Substitutions in an antibody Fv against a Streptomyces Rieske domain-containing protein

The target was a Rieske domain-containing protein from Streptomyces, possibly just one domain of it, and the site was a mostly helical surface.

Target sequence: MDQLLTTARTVRGYLTELLGPVEGARIDALLAGALARAAAGEDVGEEVAAVLGQRPDVLSLATSILADPDHRPPQVRAAWLSGDGEPVDAHRFVCAEGDYIWYRLDIGQRAPRCPTHGSVLVADGGTA

Starting Fv: VH: QVQLQESGPGLVKPSQTLSLTCSFSGFSLNTPFMKVGWIRQPSGKGLEWLAYIDYDGYTDYNPSLKSRLTISKDTSKNQVSLKITSVTAADTAVYFCARDNGMGFSYWGQGTLVTVSS VL: DIQMTQSTSSLSASVGDRVTITCRASQRIDVKLAWYQQKPGKAVKLLIYYALFLRSGVPSRFSGSGSGTDYTLTISSLQQEDFATYFCQQGYSPPLTFGQGTKLEIK

Folding the sequences together gives this model.
């Protein structure tokens, strides 16, 4: 269960890039709603899995994240291999409410706010 | 506590219509993306998908059997039914109903044996 | 129709062994693959969905891998309760189709 929800939290940051702003926002709202109910104690696993499976590009991203030993999106791996991004001390940023995970690709990127809570994301040591 | 249970006639004569009912609890077929489907397994053989019906009433059938199959639902009773017309000995199998939400059949009934015999 | 092939119909192993079961689709199915366990007298159990995701409550010794047409179920340390028949199933395109099954037997 934790792997599926972590994957969902991570996928949210890429939905606009993958699907465009309208369809990306639609899928994000479904994930955000399910994640809020999970925080309230509901079992949302099948619902989250169904949402991730609606679009091939989203499902491909989700499975790529899960298959990575550190559960990083392929965009992070590509940036590090290409040398386009600079090394940084912290790569992973999270919403304190636990519903959004974002990865910085280079030191010049400014972390967005949590799309659900508007909160400043906090650096997380890159462990699960 | 999701549960599904099949009920059926046990024995059906050739050329008759086989009617099966899936009664379920712990979820509603009104929930978006929910489907209930039917799968069968002849003795010692593999699994064959027959049909499903979704929350919207959309149905899909195995094309090799489509002309003989009808799936329907009664959402107020939490039931899904399957009819197979013009049965032959080849329709002898254990029949399962199962819940599908797009990721696979997450919950299955225990199955009901139907034998087609004169 | 998408044919699912499990090339091994029966496999003998001992408790503690690492066991690998393979499944091949006749075309790309974009990780829309599930693995099921079937034991006599028991309801069929979903183990793995979208090729890689472990169903809640399934022991962590089970894992899935693969992409495109080639998929694998692995049991890292076989337990007595794992002797069963295993089926793959594609959910990419109707008609939904299953592999023939792989019966895992005690050696």

On the target, the site comprised Gln3, Leu4, Thr7 and much of the stretch from Gly45 to Ala67, including the acidic pair Glu46 and Glu47. Binder residues are marked VH or VL and numbered sequentially along each chain. All structures and outcomes were computed, and none came from a binding experiment. Each design was built on the best one so far, called the template.

The first design combined VH asparagine 101 to tyrosine and VH serine 106 to aspartate, both in CDR-H3, with VL lysine 32 to tyrosine in CDR-L1. Both original VH residues hydrogen-bonded to target Glu46, while the lysine bonded to the Gly53 backbone and touched Leu59. With these substitutions, the modelled complex seemed more tightly bound, and it became the template. VH Tyr101 lay against target Glu46, Glu47 and Ala50, and VL Tyr32 kept the backbone bond while covering Gly53, Pro56 and Leu59. Broader aromatic packing may have outweighed the cost of putting negative VH Asp106 beside target Glu46.

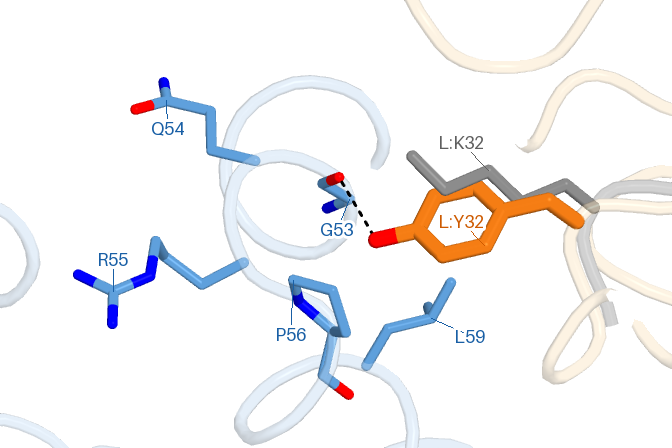
VL lysine 32 to tyrosine near target Gly53, Pro56 and Leu59, with the old side chain gray, the new one orange and target residues blue. Dashes in these pictures mark polar contacts in a single prediction; the text goes by what most predictions agree on, which may be fewer bonds.

The next design returned VH tyrosine 101 to asparagine, replacing the ring that touched target Glu46, Glu47 and Ala50. The binder ended up with far worse predicted binding and could not be placed reliably. This suggested that the ring's packing was worth more than the hydrogen bonds asparagine had offered.

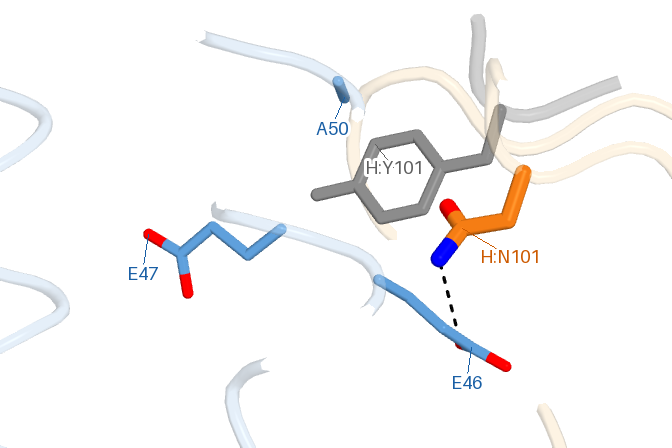
VH tyrosine 101 to asparagine, beside target Glu46, Glu47 and Ala50.

VH arginine 99 to lysine was tried with VL tyrosine 32 to asparagine and VL tyrosine 50 to glycine. The arginine, in CDR-H3, formed a salt bridge with target Glu46. VL Tyr32 hydrogen-bonded to the target backbone at Gly53, and VL Tyr50, in CDR-L2, did so at Ala49. Predicted binding went down sharply, and no dependable arrangement emerged. Lysine preserved the charge, so losing two rings was a plausible cause, though the effects were not separated.

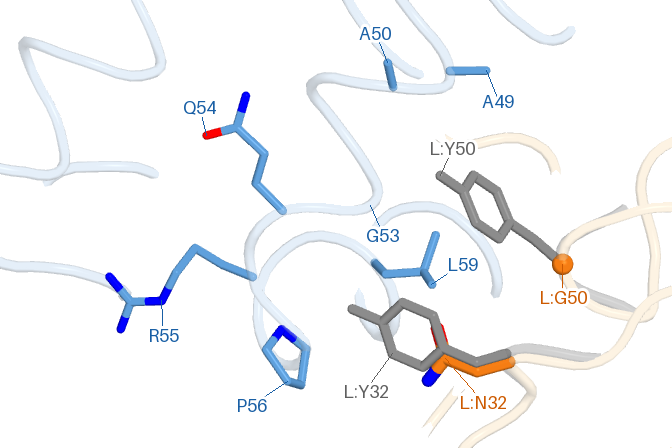
VL tyrosine 32 to asparagine and tyrosine 50 to glycine, overlaid on the template's pose near target Ala49, Gly53, Pro56 and Leu59.

VH aspartate 106 to leucine replaced the carboxylate lying close to target Glu46. The predicted change in binding was an increase, and this design became the template. The leucine rested against Glu46, and VL Phe53 regained a contact with target Thr7 that the first design had lost. Relief of charge repulsion was the likely reason, perhaps helped by packing along the glutamate's carbon atoms.

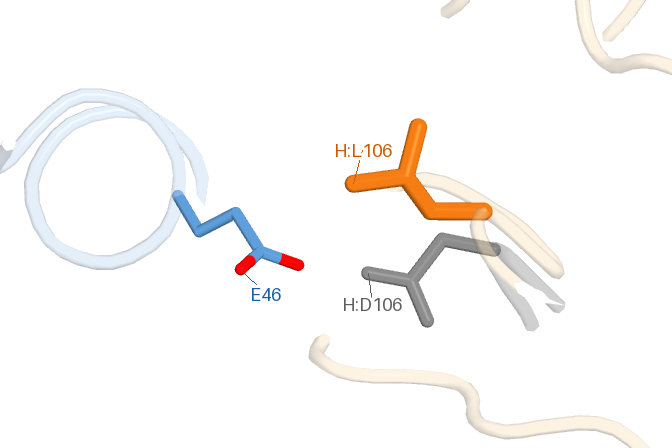
VH aspartate 106 to leucine, next to target Glu46.

VH arginine 99 to asparagine and VH leucine 106 to histidine changed two neighbours of target Glu46, its salt-bridge partner and a nonpolar contact. With this pair, the modelled complex seemed much more loosely bound. The histidine touched Glu46 and hydrogen-bonded to it, but the asparagine made no consistent contact, and VL Tyr32 lost target Pro56. The new hydrogen bond probably could not replace the charge pair.

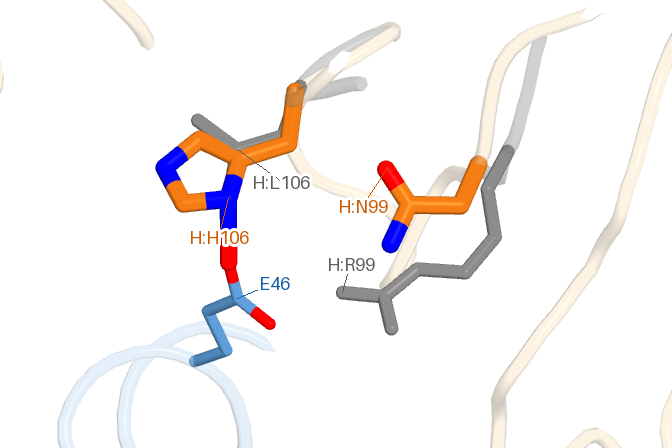
VH arginine 99 to asparagine and leucine 106 to histidine, around target Glu46.

VL tyrosine 50 to glutamine was made alone. Besides bonding to the target backbone, the tyrosine lay across Ala49, Gly53 and Leu59. The binder was predicted to end up binding far worse, with its position on the target uncertain. Glutamine could still donate a hydrogen bond, but presumably lacked the rigid, flat face suited to a helix surface of small residues.

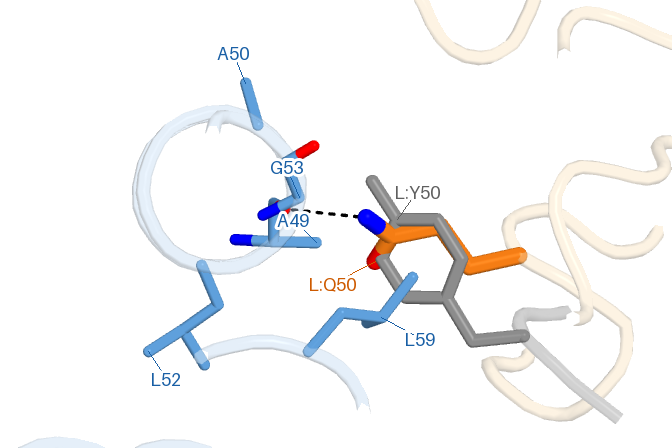
VL tyrosine 50 to glutamine, near target Ala49, Gly53 and Leu59.

Another design joined VH methionine 103 to tyrosine, VL tyrosine 50 to serine and VL phenylalanine 53 to valine. On the target, the methionine touched Glu46 and Ala49, the tyrosine covered Ala49, Gly53 and Leu59, and the phenylalanine met Leu4, Thr7, Ala62 and Leu66. Computed binding fell steeply, leaving no trustworthy contacts to inspect. Shrinking both CDR-L2 aromatics probably removed packing, although the bulkier VH residue may also have contributed.

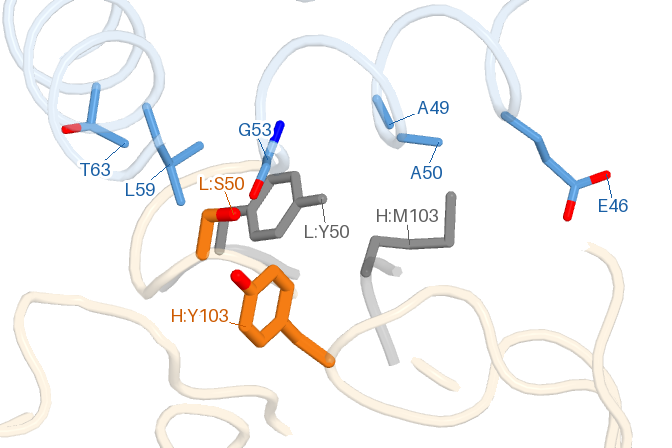
VH methionine 103 to tyrosine and VL tyrosine 50 to serine, overlaid on the template's pose near target Glu46, Ala49, Gly53 and Leu59.

VH tyrosine 101 to arginine was paired with VL phenylalanine 53 to tyrosine. The old VH ring lay on the target's acidic pair and Ala50, and the old VL ring on the patch around Leu4 and Leu66. The prediction showed an increase in binding, and both substitutions entered the template. VH Arg101 lay along target Glu46 and Glu47, while VL Tyr53 touched Gln3, Leu4 and Leu66 and hydrogen-bonded to Thr7. Elsewhere, VH Phe33 reached target Ala50, VH Met103 reached Gly45 and VL Tyr49 reached Leu4. The added hydroxyl or the positive charge near the glutamates could have helped, though the new arginine showed no salt bridge.

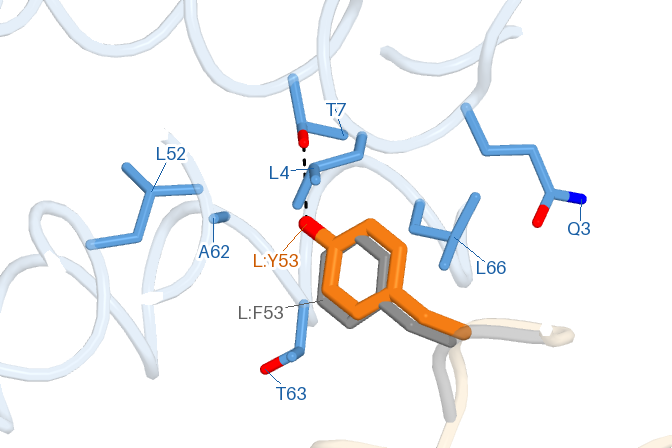
VL phenylalanine 53 to tyrosine, among target Gln3, Leu4, Thr7 and Leu66.

Next came VL valine 31 to asparagine and VL tyrosine 49 to tryptophan. The CDR-L1 valine touched target Leu59 and Thr63, and the framework tyrosine touched Leu4. The complex seemed far more loosely bound in the prediction, which gave no reliable geometry. A polar amide may have suited the leucine surface poorly, or the larger indole may have crowded the interface.

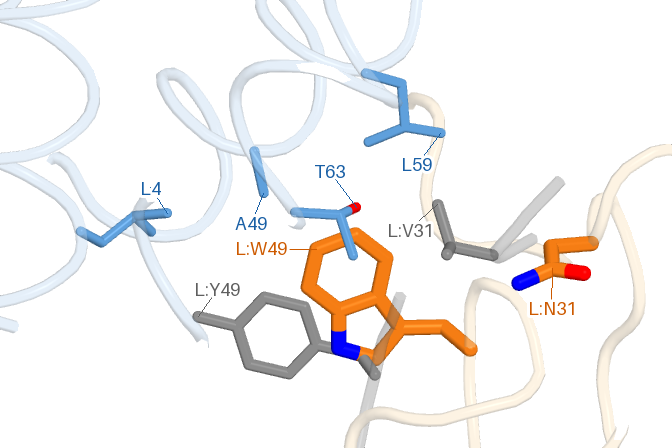
VL valine 31 to asparagine and tyrosine 49 to tryptophan, near target Leu4, Ala49, Leu59 and Thr63.

VL tyrosine 50 to valine put a branched nonpolar group in place of the ring on target Ala49, Gly53 and Leu59. The binder ended up much worse in predicted binding, without a settled placement. Hydrophobicity alone was apparently insufficient, since valine had neither the reach nor the hydroxyl of tyrosine.

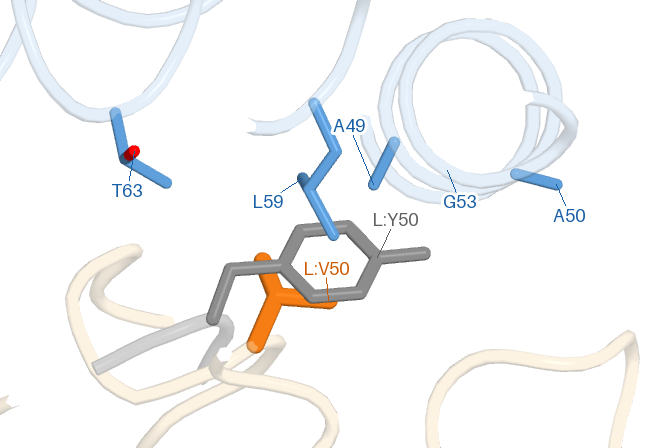
VL tyrosine 50 to valine, near target Ala49, Gly53 and Leu59.

VH arginine 101 to tyrosine, VH leucine 106 to asparagine and VL tyrosine 53 to phenylalanine were made together. Both VH residues had touched target Glu46, and the VL tyrosine had bonded to Thr7. With these changes, expected binding went down. VH Tyr101 again reached target Ala50 and VH Asn106 hydrogen-bonded to Glu46, while VL Phe53 met Leu4, Ala62, Thr63 and Leu66 without the Thr7 bond. Target Gly45 lost its contact with VH Met103, and VL Tyr49 traded Leu4 for Ala49. Undoing the pair just adopted could explain the decline, so the asparagine's effect remained unclear.

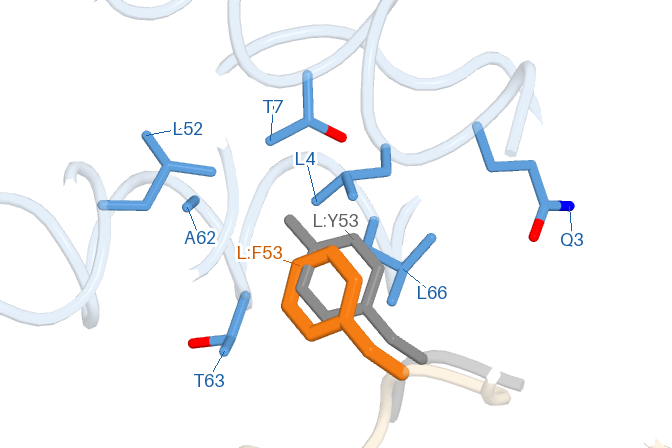
VL tyrosine 53 to phenylalanine, with target Leu4, Thr7, Ala62, Thr63 and Leu66.

A related design combined VH arginine 101 to asparagine, VH methionine 103 to isoleucine and VL tyrosine 53 to phenylalanine. On the target, the arginine had touched both glutamates, the methionine Gly45 and Glu46, and the tyrosine the patch around Thr7. The computed change in binding was a large decrease. VH Asn101 only hydrogen-bonded to target Glu46, VH Ile103 touched Ala49, and the Thr7 bond was again missing. Thinner coverage of the acidic pair was a likely contributor, consistent with the earlier single substitution to asparagine.

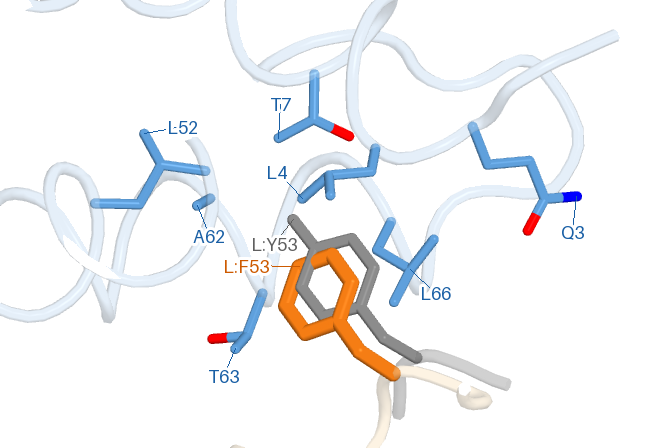
VL tyrosine 53 to phenylalanine, facing target Gln3, Leu4, Thr7 and Leu66.

VH phenylalanine 33 to leucine, in CDR-H1, came with VH glycine 102 to tyrosine and VL leucine 52 to isoleucine. The phenylalanine rested on target Ala50 and Gln54, the glycine grazed Ala49 and Ala50, and the VL leucine met Thr63 and Ala67. The modelled complex seemed much more loosely bound, and its arrangement was doubtful. There may have been no room for a ring at the glycine position, but no contacts were available to check this.

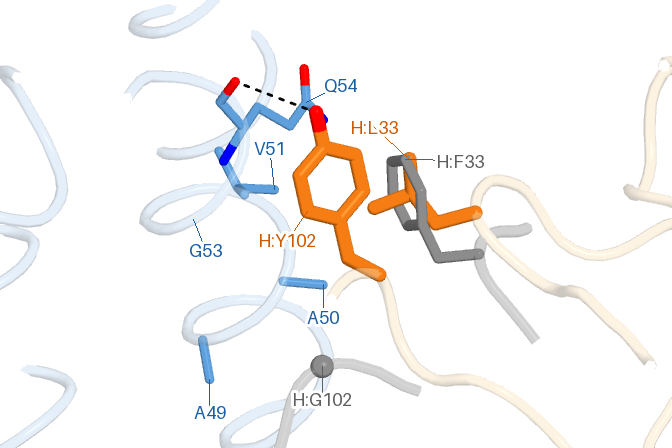
VH phenylalanine 33 to leucine and glycine 102 to tyrosine, near target Ala49, Ala50 and Gln54.

VL tyrosine 32 to leucine and VL tyrosine 50 to threonine exchanged the rings that bonded to the target backbone at Gly53 and Ala49. The binder was predicted to bind far worse and found no clear position. Leucine offered no hydroxyl, and threonine's was probably too near its own main chain to span the gap.

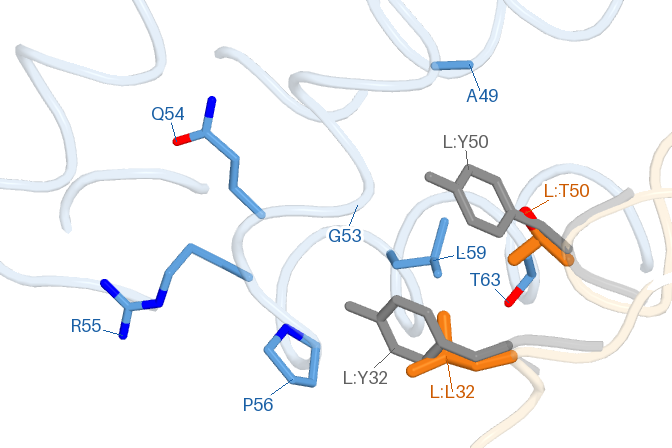
VL tyrosine 32 to leucine and tyrosine 50 to threonine, overlaid on the template's pose near target Ala49, Gly53, Pro56 and Leu59.

VL tyrosine 50 to tryptophan enlarged the aromatic group that lay on target Gly53 and Leu59 and bonded to Ala49. Predicted binding dropped a long way. The tryptophan touched target Leu4, Ala49, Leu52 and Leu59 but made no backbone bond. Although VL Tyr53 gained one to target Ala62, VL Val31 lost Leu59, and VL Tyr32 lost its packing on Gly53 and Pro56. The indole seemed both to forfeit a hydrogen bond and to disturb its neighbours.

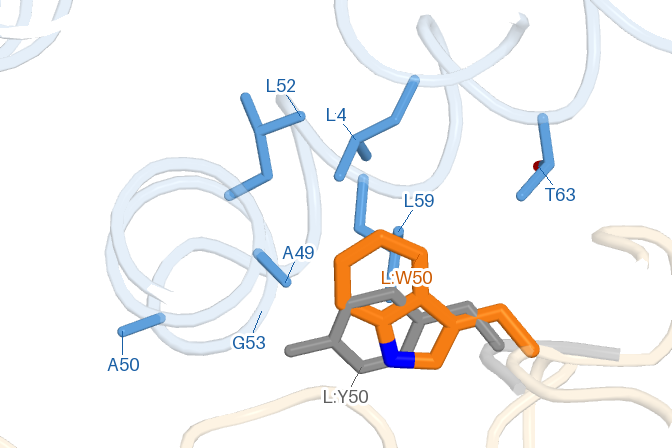
VL tyrosine 50 to tryptophan, among target Leu4, Ala49, Leu52 and Leu59.

VH phenylalanine 33 to proline was combined with VL valine 31 to alanine. The former residues touched target Ala50 and Gln54, and Leu59 and Thr63, respectively. The predicted effect on binding was a large decrease, with no credible model of the complex. Both substitutions reduced nonpolar surface, and proline may also have reshaped CDR-H1.

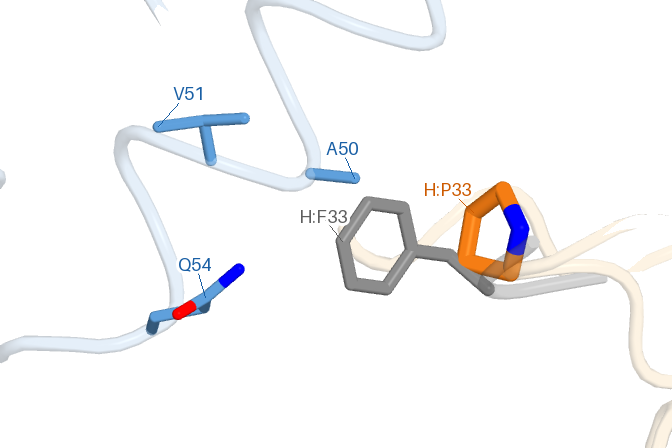
VH phenylalanine 33 to proline, overlaid on the template's pose near target Ala50, Val51 and Gln54.

The best design overall was the eighth, which differed from the start by VH Arg101, VH Leu106, VL Tyr32 and VL Tyr53. It was predicted to bind far better than the starting Fv, and its interface was modelled with confidence.

Its sequence: VH: QVQLQESGPGLVKPSQTLSLTCSFSGFSLNTPFMKVGWIRQPSGKGLEWLAYIDYDGYTDYNPSLKSRLTISKDTSKNQVSLKITSVTAADTAVYFCARDRGMGFLYWGQGTLVTVSS VL: DIQMTQSTSSLSASVGDRVTITCRASQRIDVYLAWYQQKPGKAVKLLIYYALYLRSGVPSRFSGSGSGTDYTLTISSLQQEDFATYFCQQGYSPPLTFGQGTKLEIK

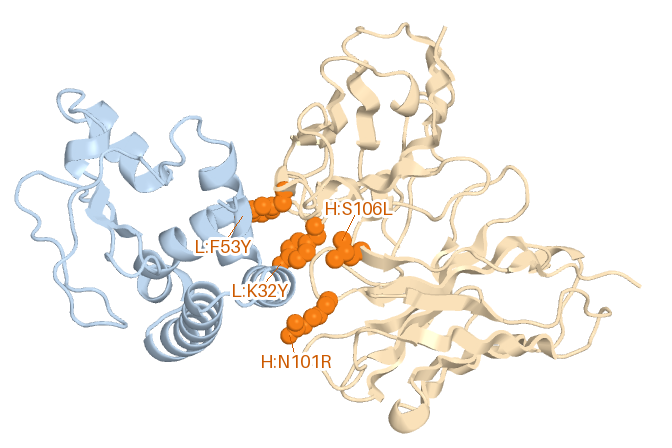
The whole final complex, with the target pale blue, the binder pale orange and side chains that differ from the start as orange spheres.

Around target Glu46 and Glu47, the predictions favored positive charge and close packing from CDR-H3: a salt-bridging arginine at VH 99, a large residue such as arginine or tyrosine at VH 101, and leucine over aspartate at VH 106. Along target Ala49, Gly53 and Leu59, they favored tyrosines at VL 32 and VL 50, each combining a flat ring with a hydrogen bond to the backbone. The evidence was clearest at VL 50, where glutamine, valine and tryptophan each greatly weakened predicted binding.

With less certainty, because these positions changed only in combinations, the predictions favored tyrosine at VL 53, packing on target Leu4 and Leu66 and bonding to Thr7, and keeping VH Phe33, Gly102 and Met103 and VL Val31, Tyr49 and Leu52. They argued against negative charge beside target Glu46, loss of its salt bridge, asparagine at VH 101 and every tested replacement of VL Tyr50.